# Nanobody variants against GDP-mannose pyrophosphatase

The target is GDP-mannose pyrophosphatase from Alphaproteobacteria.

Target sequence: MRDRVPDPGERPPVTDQTPDIVATATRVTYENRWMRVREDAIRRRDGSPGIYGVVEKDDFTLVVPIHDDGSVELVQQYRYPVGERLWEFPMGMWGPRGTDPLVVAAHELREETGLVATHLRHVGTMFEAPGTMNQGAHIVLATGLTRGEAALETEEQDLISRRIPRPEFDRMIRDGEIRDAITMAAWGLLLVKGLVKP

Starting nanobody, numbered sequentially: DVQLVESGGGLVQPGGSLRLSCAASGFTISDNIVGWFRQAPGKEREFIGAIDPDIGKYFYAVSEKGRFTISRDNSKNTLYLQMNSLRPEDTAVYYCAAYLPNPELGEMTLYWGQGTLVTVSS

Co-folded model of the target and the binder:
Amino acid sequence: MRDRVPDPGERPPVTDQTPDIVATATRVTYENRWMRVREDAIRRRDGSPGIYGVVEKDDFTLVVPIHDDGSVELVQQYRYPVGERLWEFPMGMWGPRGTDPLVVAAHELREETGLVATHLRHVGTMFEAPGTMNQGAHIVLATGLTRGEAALETEEQDLISRRIPRPEFDRMIRDGEIRDAITMAAWGLLLVKGLVKP
Amino acid sequence: DVQLVESGGGLVQPGGSLRLSCAASGFTISDNIVGWFRQAPGKEREFIGAIDPDIGKYFYAVSEKGRFTISRDNSKNTLYLQMNSLRPEDTAVYYCAAYLPNPELGEMTLYWGQGTLVTVSS
Repeated sequence: MRDRVPDPGERPPVTDQTPDIVATATRVTYENRWMRVREDAIRRRDGSPGIYGVVEKDDFTLVVPIHDDGSVELVQQYRYPVGERLWEFPMGMWGPRGTDPLVVAAHELREETGLVATHLRHVGTMFEAPGTMNQGAHIVLATGLTRGEAALETEEQDLISRRIPRPEFDRMIRDGEIRDAITMAAWGLLLVKGLVKP
Repeated sequence: DVQLVESGGGLVQPGGSLRLSCAASGFTISDNIVGWFRQAPGKEREFIGAIDPDIGKYFYAVSEKGRFTISRDNSKNTLYLQMNSLRPEDTAVYYCAAYLPNPELGEMTLYWGQGTLVTVSS
């Protein structure tokens, strides 16, 4: 507590506007076309030094496709970091950085499931894992679904899609068959907003 | 005043060709995702293909591979569907469609034309 020493150029402390942690130096340690990793030297509000590793990734869009009868569309794909195939709502990136999330949603939905939605609605945003990375997600509700066969051709690989009746979807969450956190969080957001029935 | 007006439908023999046009007004086709769908009698509406204005990329249904080609003429604000090697199962009402944004609501909605009938029969 008492050992706090202001660094050179530090403004006087302000309890309400001062970030709890400030960077004193920054170094990019790894970079490829999908992510940038940096290590910051940091100073906490008590003056103690530390380091913080940050993964930087562009935001992505998650699409919640709901059929007229209340069924949802899920995809399953291999998630290399965890070594498993996971059931998820369709998600991804499309186009240049800053592309309208509704446009991204239309493309990702078609590419991964073959579905075309007559109505897309931006429902909100959330962070993927803010303790380690700055990546956020746009959550888009898709309704009025029409299935197109050619769109499924662009998914010629390991990704599969499936229309899941609502009672089965609920059971898959309850029984731990769906373990993708942002898929469950997106559904939770829709439930709380009253955009789907409990 | 958004309008999509399809034309060019008609009766054609199997193996024949037909070119559909979609005249757009009230928006610019080069600024929006636009494409073609069809609906055969008693069936659900089916995606054929679309073009994304930002990257100029065309997307086609797999079942239509090599037979159908989408193009546009930006100076006429018109989308085209060239259909070759037509089969009786291609008989349908063909629709032009466009995604148009409603920024106030954070929404994007697919708008449809009235459709043009294509009949493939000997």

All structures and binding effects described here are computed predictions, not measurements.

## 1. Positions 52 and 107

This mutant changes the binder's aspartate 52 to asparagine and glutamate 107 to aspartate. Asp52, in CDR2, touches target Trp94 and hydrogen-bonds to target His107. Glu107, in CDR3, hydrogen-bonds to target His119 and forms a salt bridge with Arg121.

The sequence containing both replacements is predicted to bind far more loosely, so the start remains the parent sequence. No reliable complex emerges. The shorter aspartate may not reach its partners, but neither replacement is tested alone.

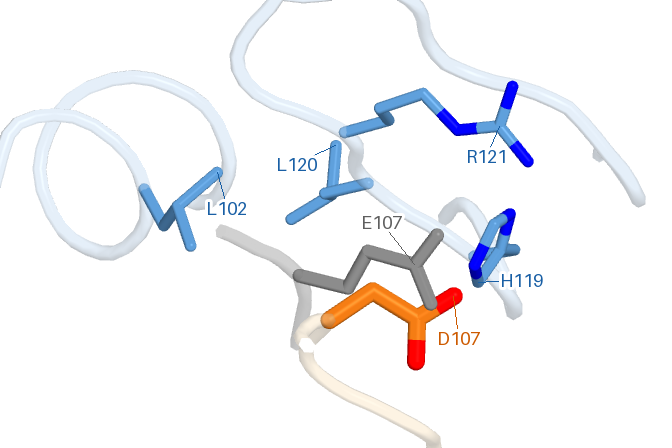
Glutamate 107 (gray) to aspartate (orange), overlaid on the parent's pose near target His119 and Arg121 (blue). Only one of the repeated predictions is pictured each time, with dashes for its possible hydrogen bonds; the description keeps to bonds found in a majority of the models.

## 2. Positions 99 and 107

Tyrosine 99 to methionine accompanies glutamate 107 to glutamine, both in CDR3. Tyr99 rests against target Ala106 and Leu120 and hydrogen-bonds to the Ala117 backbone, while Glu107 engages target His119 and Arg121.

In this variant, the binder's modelled hold is much weaker, and the pair is dropped. Its placement is uncertain; losing the tyrosine's ring and hydroxyl, the glutamate's charge, or both could be responsible.

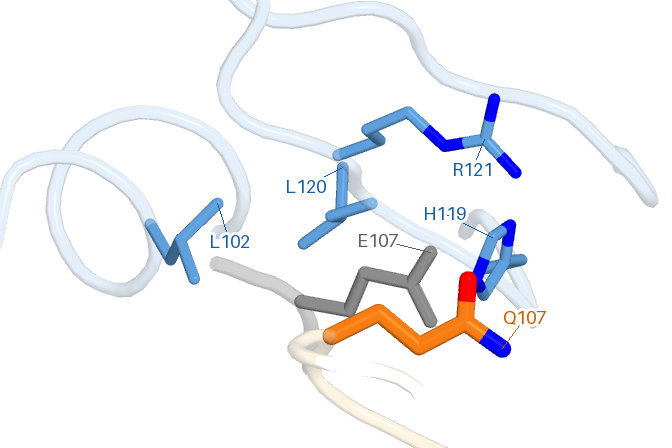
Glutamate 107 to glutamine, overlaid on the parent's pose beside target His119 and Arg121.

## 3. Positions 33 and 99

The replacements are isoleucine 33 to leucine and tyrosine 99 to alanine. Ile33, in CDR1, meets Val103 and His107 on a target helix, and Tyr99 spans that helix and the neighbouring strand.

Introducing both sharply decreases predicted affinity, and neither is kept. The binder has no dependable pose. Alanine probably leaves a cavity, though leucine may also contribute.

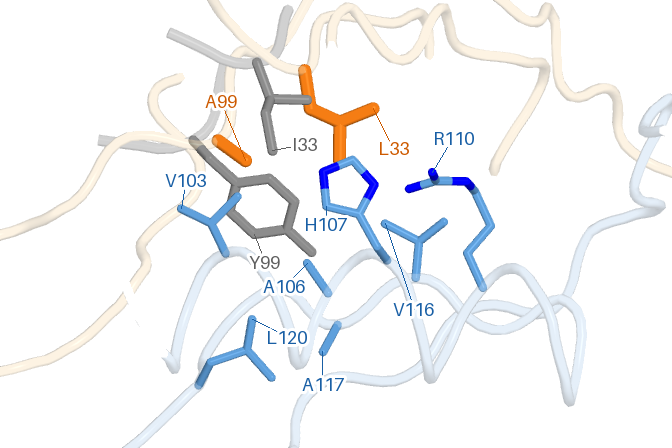
Tyrosine 99 to alanine and isoleucine 33 to leucine, with target Val103, Ala106, His107 and Leu120.

## 4. Position 54

This mutant changes aspartate 54 to lysine in CDR2, where the aspartate makes no lasting target contact.

The sequence containing Lys54 is predicted to bind more tightly and becomes the parent sequence. The lysine has no stable partner either, and binder Asp52 stops packing against target His107 while keeping its hydrogen bond. These contacts do not explain the gain; a longer-range effect of reversing the charge is possible.

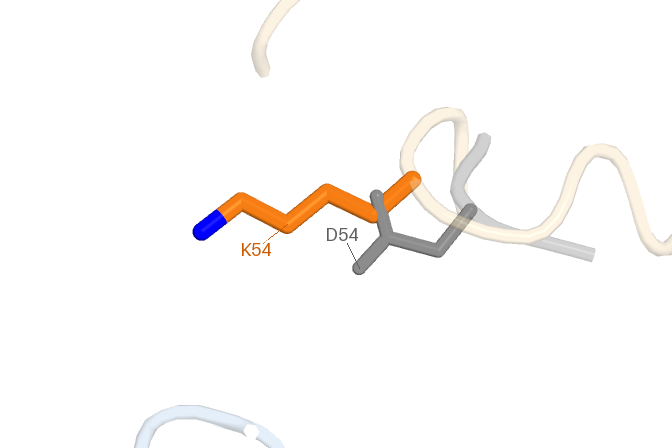
Aspartate 54 to lysine, with no target residue near enough to draw.

## 5. Position 108

The replacement is methionine 108 to isoleucine in CDR3. Met108 lies against target Leu102, Val103 and Leu120, and its backbone hydrogen-bonds to that of Leu120.

In the Ile108 variant, the computed hold is far weaker, so methionine stays. No trustworthy pose results. Isoleucine is also hydrophobic, but its shorter, branched shape probably fits this patch poorly.

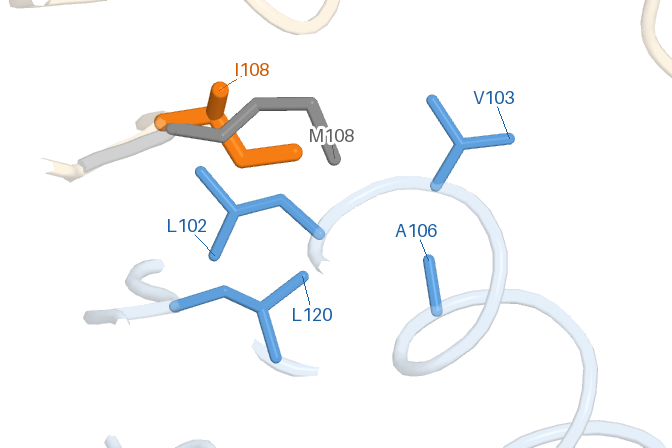
Methionine 108 to isoleucine, among target Leu102, Val103, Ala106 and Leu120.

## 6. Positions 58 and 101

Tyrosine 58 to threonine in CDR2 comes with proline 101 to serine in CDR3. Neither original residue consistently touches the target.

Introducing the pair increases predicted affinity, and both enter the parent sequence. Thr58 still lacks a steady contact, while Ser101 just grazes target Asp100. Removing proline might let CDR3 settle more comfortably, but the contacts explain little and the credit cannot be divided.

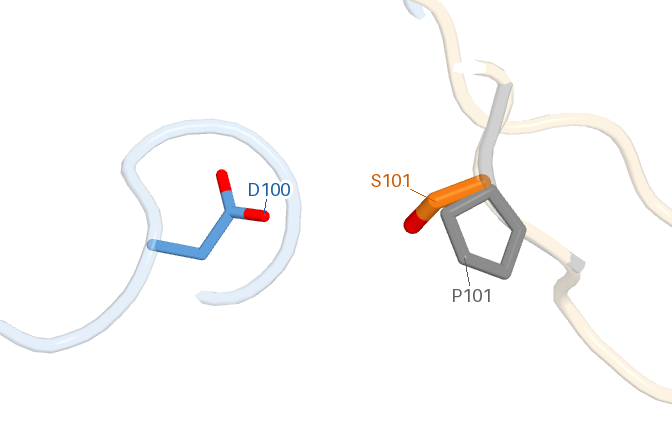
Proline 101 to serine, near target Asp100.

## 7. Positions 105 and 110

This mutant changes leucine 105 to isoleucine and leucine 110 to isoleucine in CDR3. Leu105 has no regular partner, whereas Leu110 packs against target Thr118 and shares a backbone hydrogen bond with it.

The sequence containing both is expected to bind much more loosely and is set aside. The complex cannot be modelled confidently. Position 110 is the likelier cause, since it touches the target.

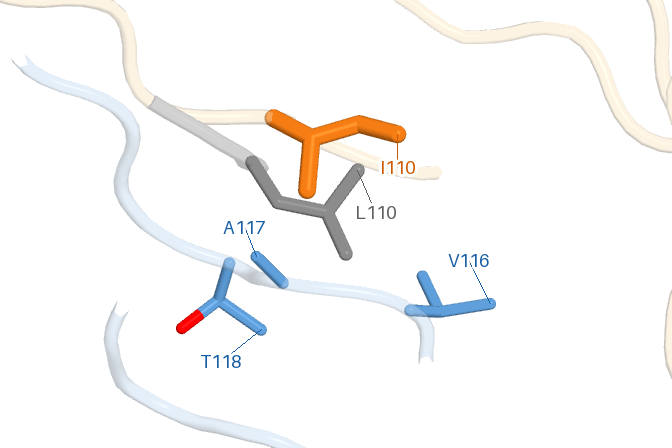
Leucine 110 to isoleucine, beside target Val116, Ala117 and Thr118.

## 8. Position 99

The replacement is tyrosine 99 to aspartate. In the parent sequence, Tyr99 contacts target Ala106, Ala117 and Leu120 and hydrogen-bonds to the Ala117 backbone.

In the Asp99 variant, the predicted hold is far weaker, and tyrosine is retained. Although no reliable pose is available, a short, charged side chain would plausibly be costly to bury among these nonpolar residues.

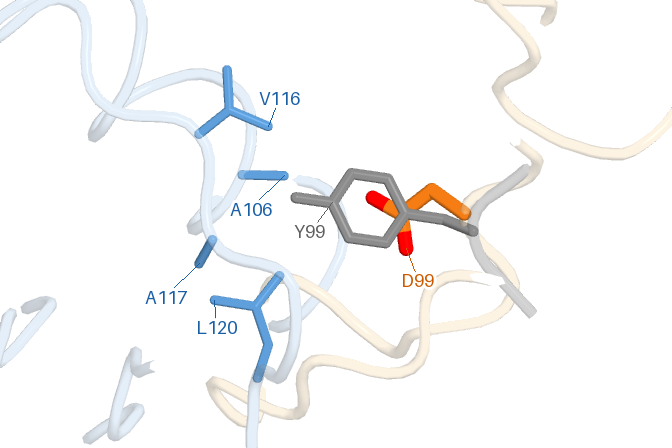
Tyrosine 99 to aspartate, overlaid on the parent's pose with target Ala106, Ala117 and Leu120.

## 9. Position 108

This mutant changes methionine 108 to glutamine, at the contact with target Leu102, Val103 and Leu120.

Introducing glutamine greatly decreases computed affinity, so the parent sequence stands. The binding geometry is unresolved. Glutamine roughly matches methionine's length but is polar; together with the isoleucine result, this suggests that the patch needs both reach and hydrophobicity.

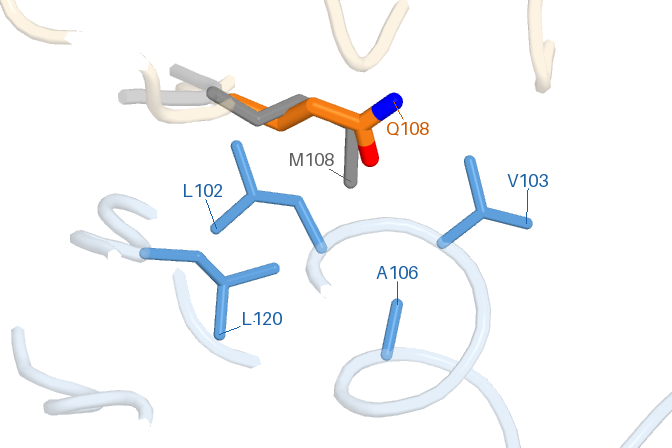
Methionine 108 to glutamine, overlaid on the parent's pose with target Leu102, Val103 and Leu120.

## 10. Position 99

Changing tyrosine 99 to phenylalanine keeps the ring that meets target Ala106 and Leu120 and removes the hydroxyl. Tyr99 also hydrogen-bonds to target Ala117.

The sequence containing Phe99 is predicted to bind far more loosely and is dropped. It yields no convincing pose. A ring alone appears insufficient, which points to the hydrogen bond as a key part of tyrosine's contribution.

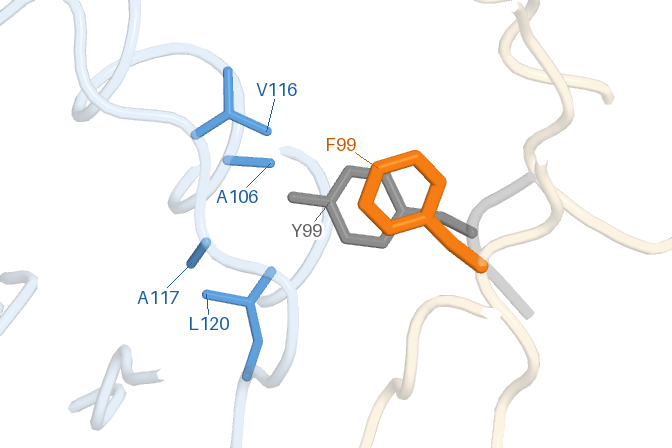
Tyrosine 99 to phenylalanine, with target Ala106, Val116, Ala117 and Leu120.

## 11. Position 52

The replacement is aspartate 52 to tryptophan. Asp52 touches target Trp94 and hydrogen-bonds to His107.

In the Trp52 variant, the modelled hold is essentially unchanged, and the parent sequence keeps aspartate. The new ring packs against both target residues, but the hydrogen bond disappears and binder Ile55 loses contact with Trp94. These gains and losses may cancel.

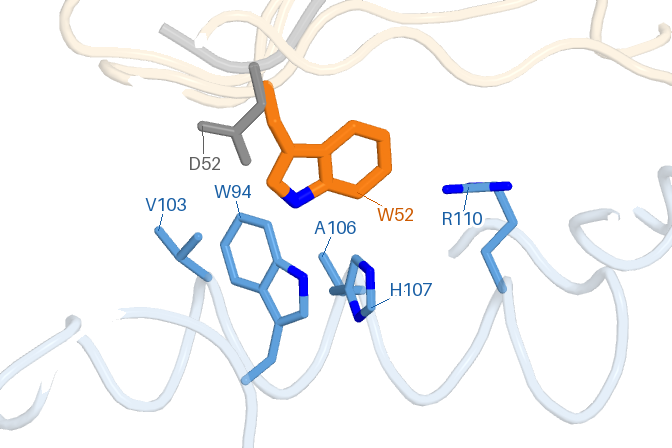
Aspartate 52 to tryptophan, near target Trp94, His107 and Arg110.

## 12. Position 109

This mutant changes threonine 109 to glutamate in CDR3. Thr109 only brushes target Thr118 and His119.

Introducing glutamate leaves predicted affinity about the same, and it is not carried forward. Glu109 rests against His119, while binder Ile55 loses its contact with target Trp94. The added packing seems to offer little net benefit.

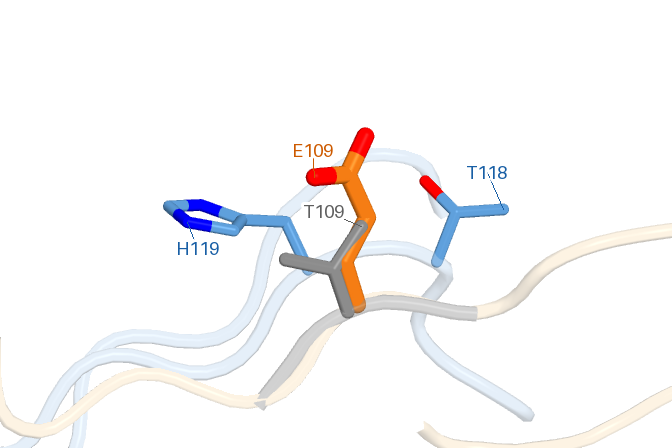
Threonine 109 to glutamate, beside target Thr118 and His119.

## 13. Position 110

Here leucine 110 to isoleucine is made alone. Leu110 meets target Thr118 through both packing and a backbone hydrogen bond.

The sequence containing Ile110 is computed to bind much more loosely, so leucine stays. No dependable complex emerges. Branching next to the backbone may disturb the pairing with Thr118, and this replacement could by itself account for mutant 7.

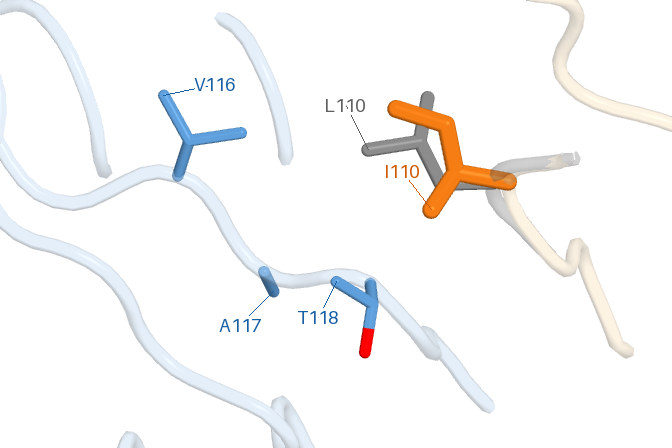
Leucine 110 to isoleucine, with target Val116, Ala117 and Thr118.

## 14. Position 106

The replacement is glycine 106 to leucine in CDR3. Gly106 shares a backbone hydrogen bond with target His122.

In the Leu106 variant, the expected hold is about unchanged, and glycine remains. The hydrogen bond persists with no added packing, suggesting that this position works mainly through its backbone.

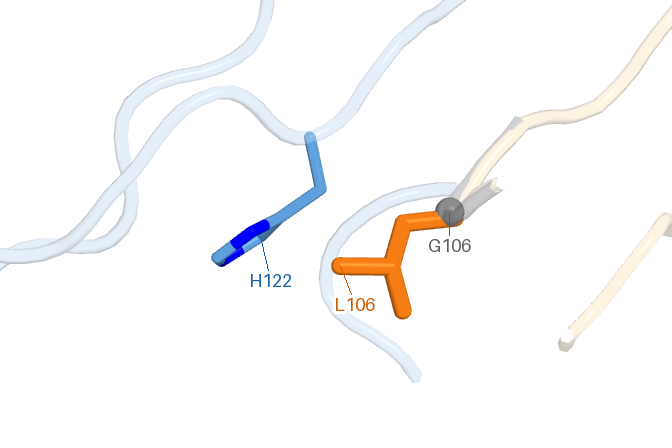
Glycine 106 to leucine, next to target His122.

## 15. Position 53

This mutant changes proline 53 to glycine in CDR2, where the proline has no persistent target contact.

Introducing glycine increases predicted affinity, and the replacement is kept. Gly53 makes no steady contact itself, but binder Ile33 regains the packing against target His107 seen in the starting design. A more flexible loop may let nearby residues sit better.

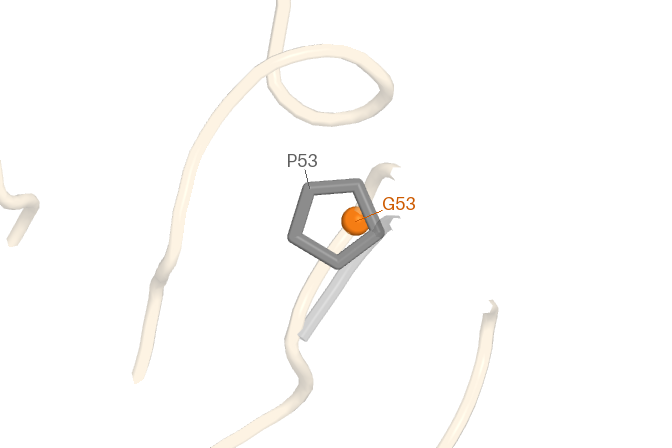
Proline 53 to glycine, with no target residue close enough to show.

## The best design and what the target favors

The best design combines proline 53 to glycine, aspartate 54 to lysine, tyrosine 58 to threonine and proline 101 to serine. It is predicted to bind far more tightly than the start.

Final sequence: DVQLVESGGGLVQPGGSLRLSCAASGFTISDNIVGWFRQAPGKEREFIGAIDGKIGKTFYAVSEKGRFTISRDNSKNTLYLQMNSLRPEDTAVYYCAAYLSNPELGEMTLYWGQGTLVTVSS

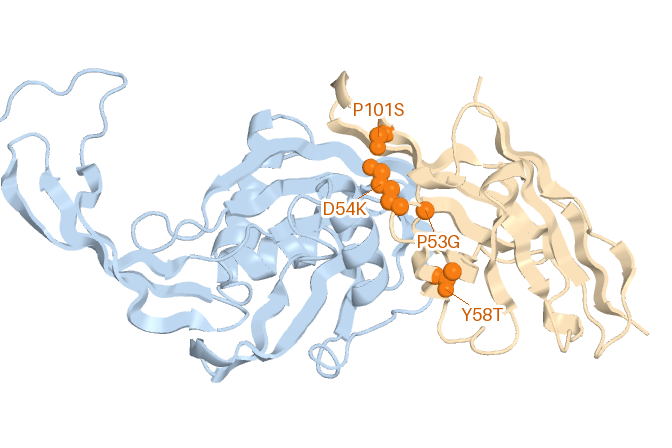
The final complex, with the target pale blue, the binder pale orange and side chains that differ from the start as orange spheres.

The predictions favor a CDR3 whose backbone at positions 106, 108 and 110 pairs with the target strand at His122, Leu120 and Thr118. They call for tyrosine with its hydroxyl at 99, long, nonpolar methionine at 108, and leucine rather than isoleucine at 110. Binder Glu107 and Ile33 are sensible to keep, although each is replaced only alongside another change.

In the model, binder Phe37, Phe47 and Phe59 together cover target Val116, Thr146, Arg110, His107 and Trp94, but alternatives are untested. Binder positions 52, 106 and 109 each accept a larger side chain without a clear predicted gain.

The computed gains all come from loop positions with little or no direct contact. The predictions therefore favor varying those margins while avoiding even conservative replacements at Tyr99, Met108 and Leu110.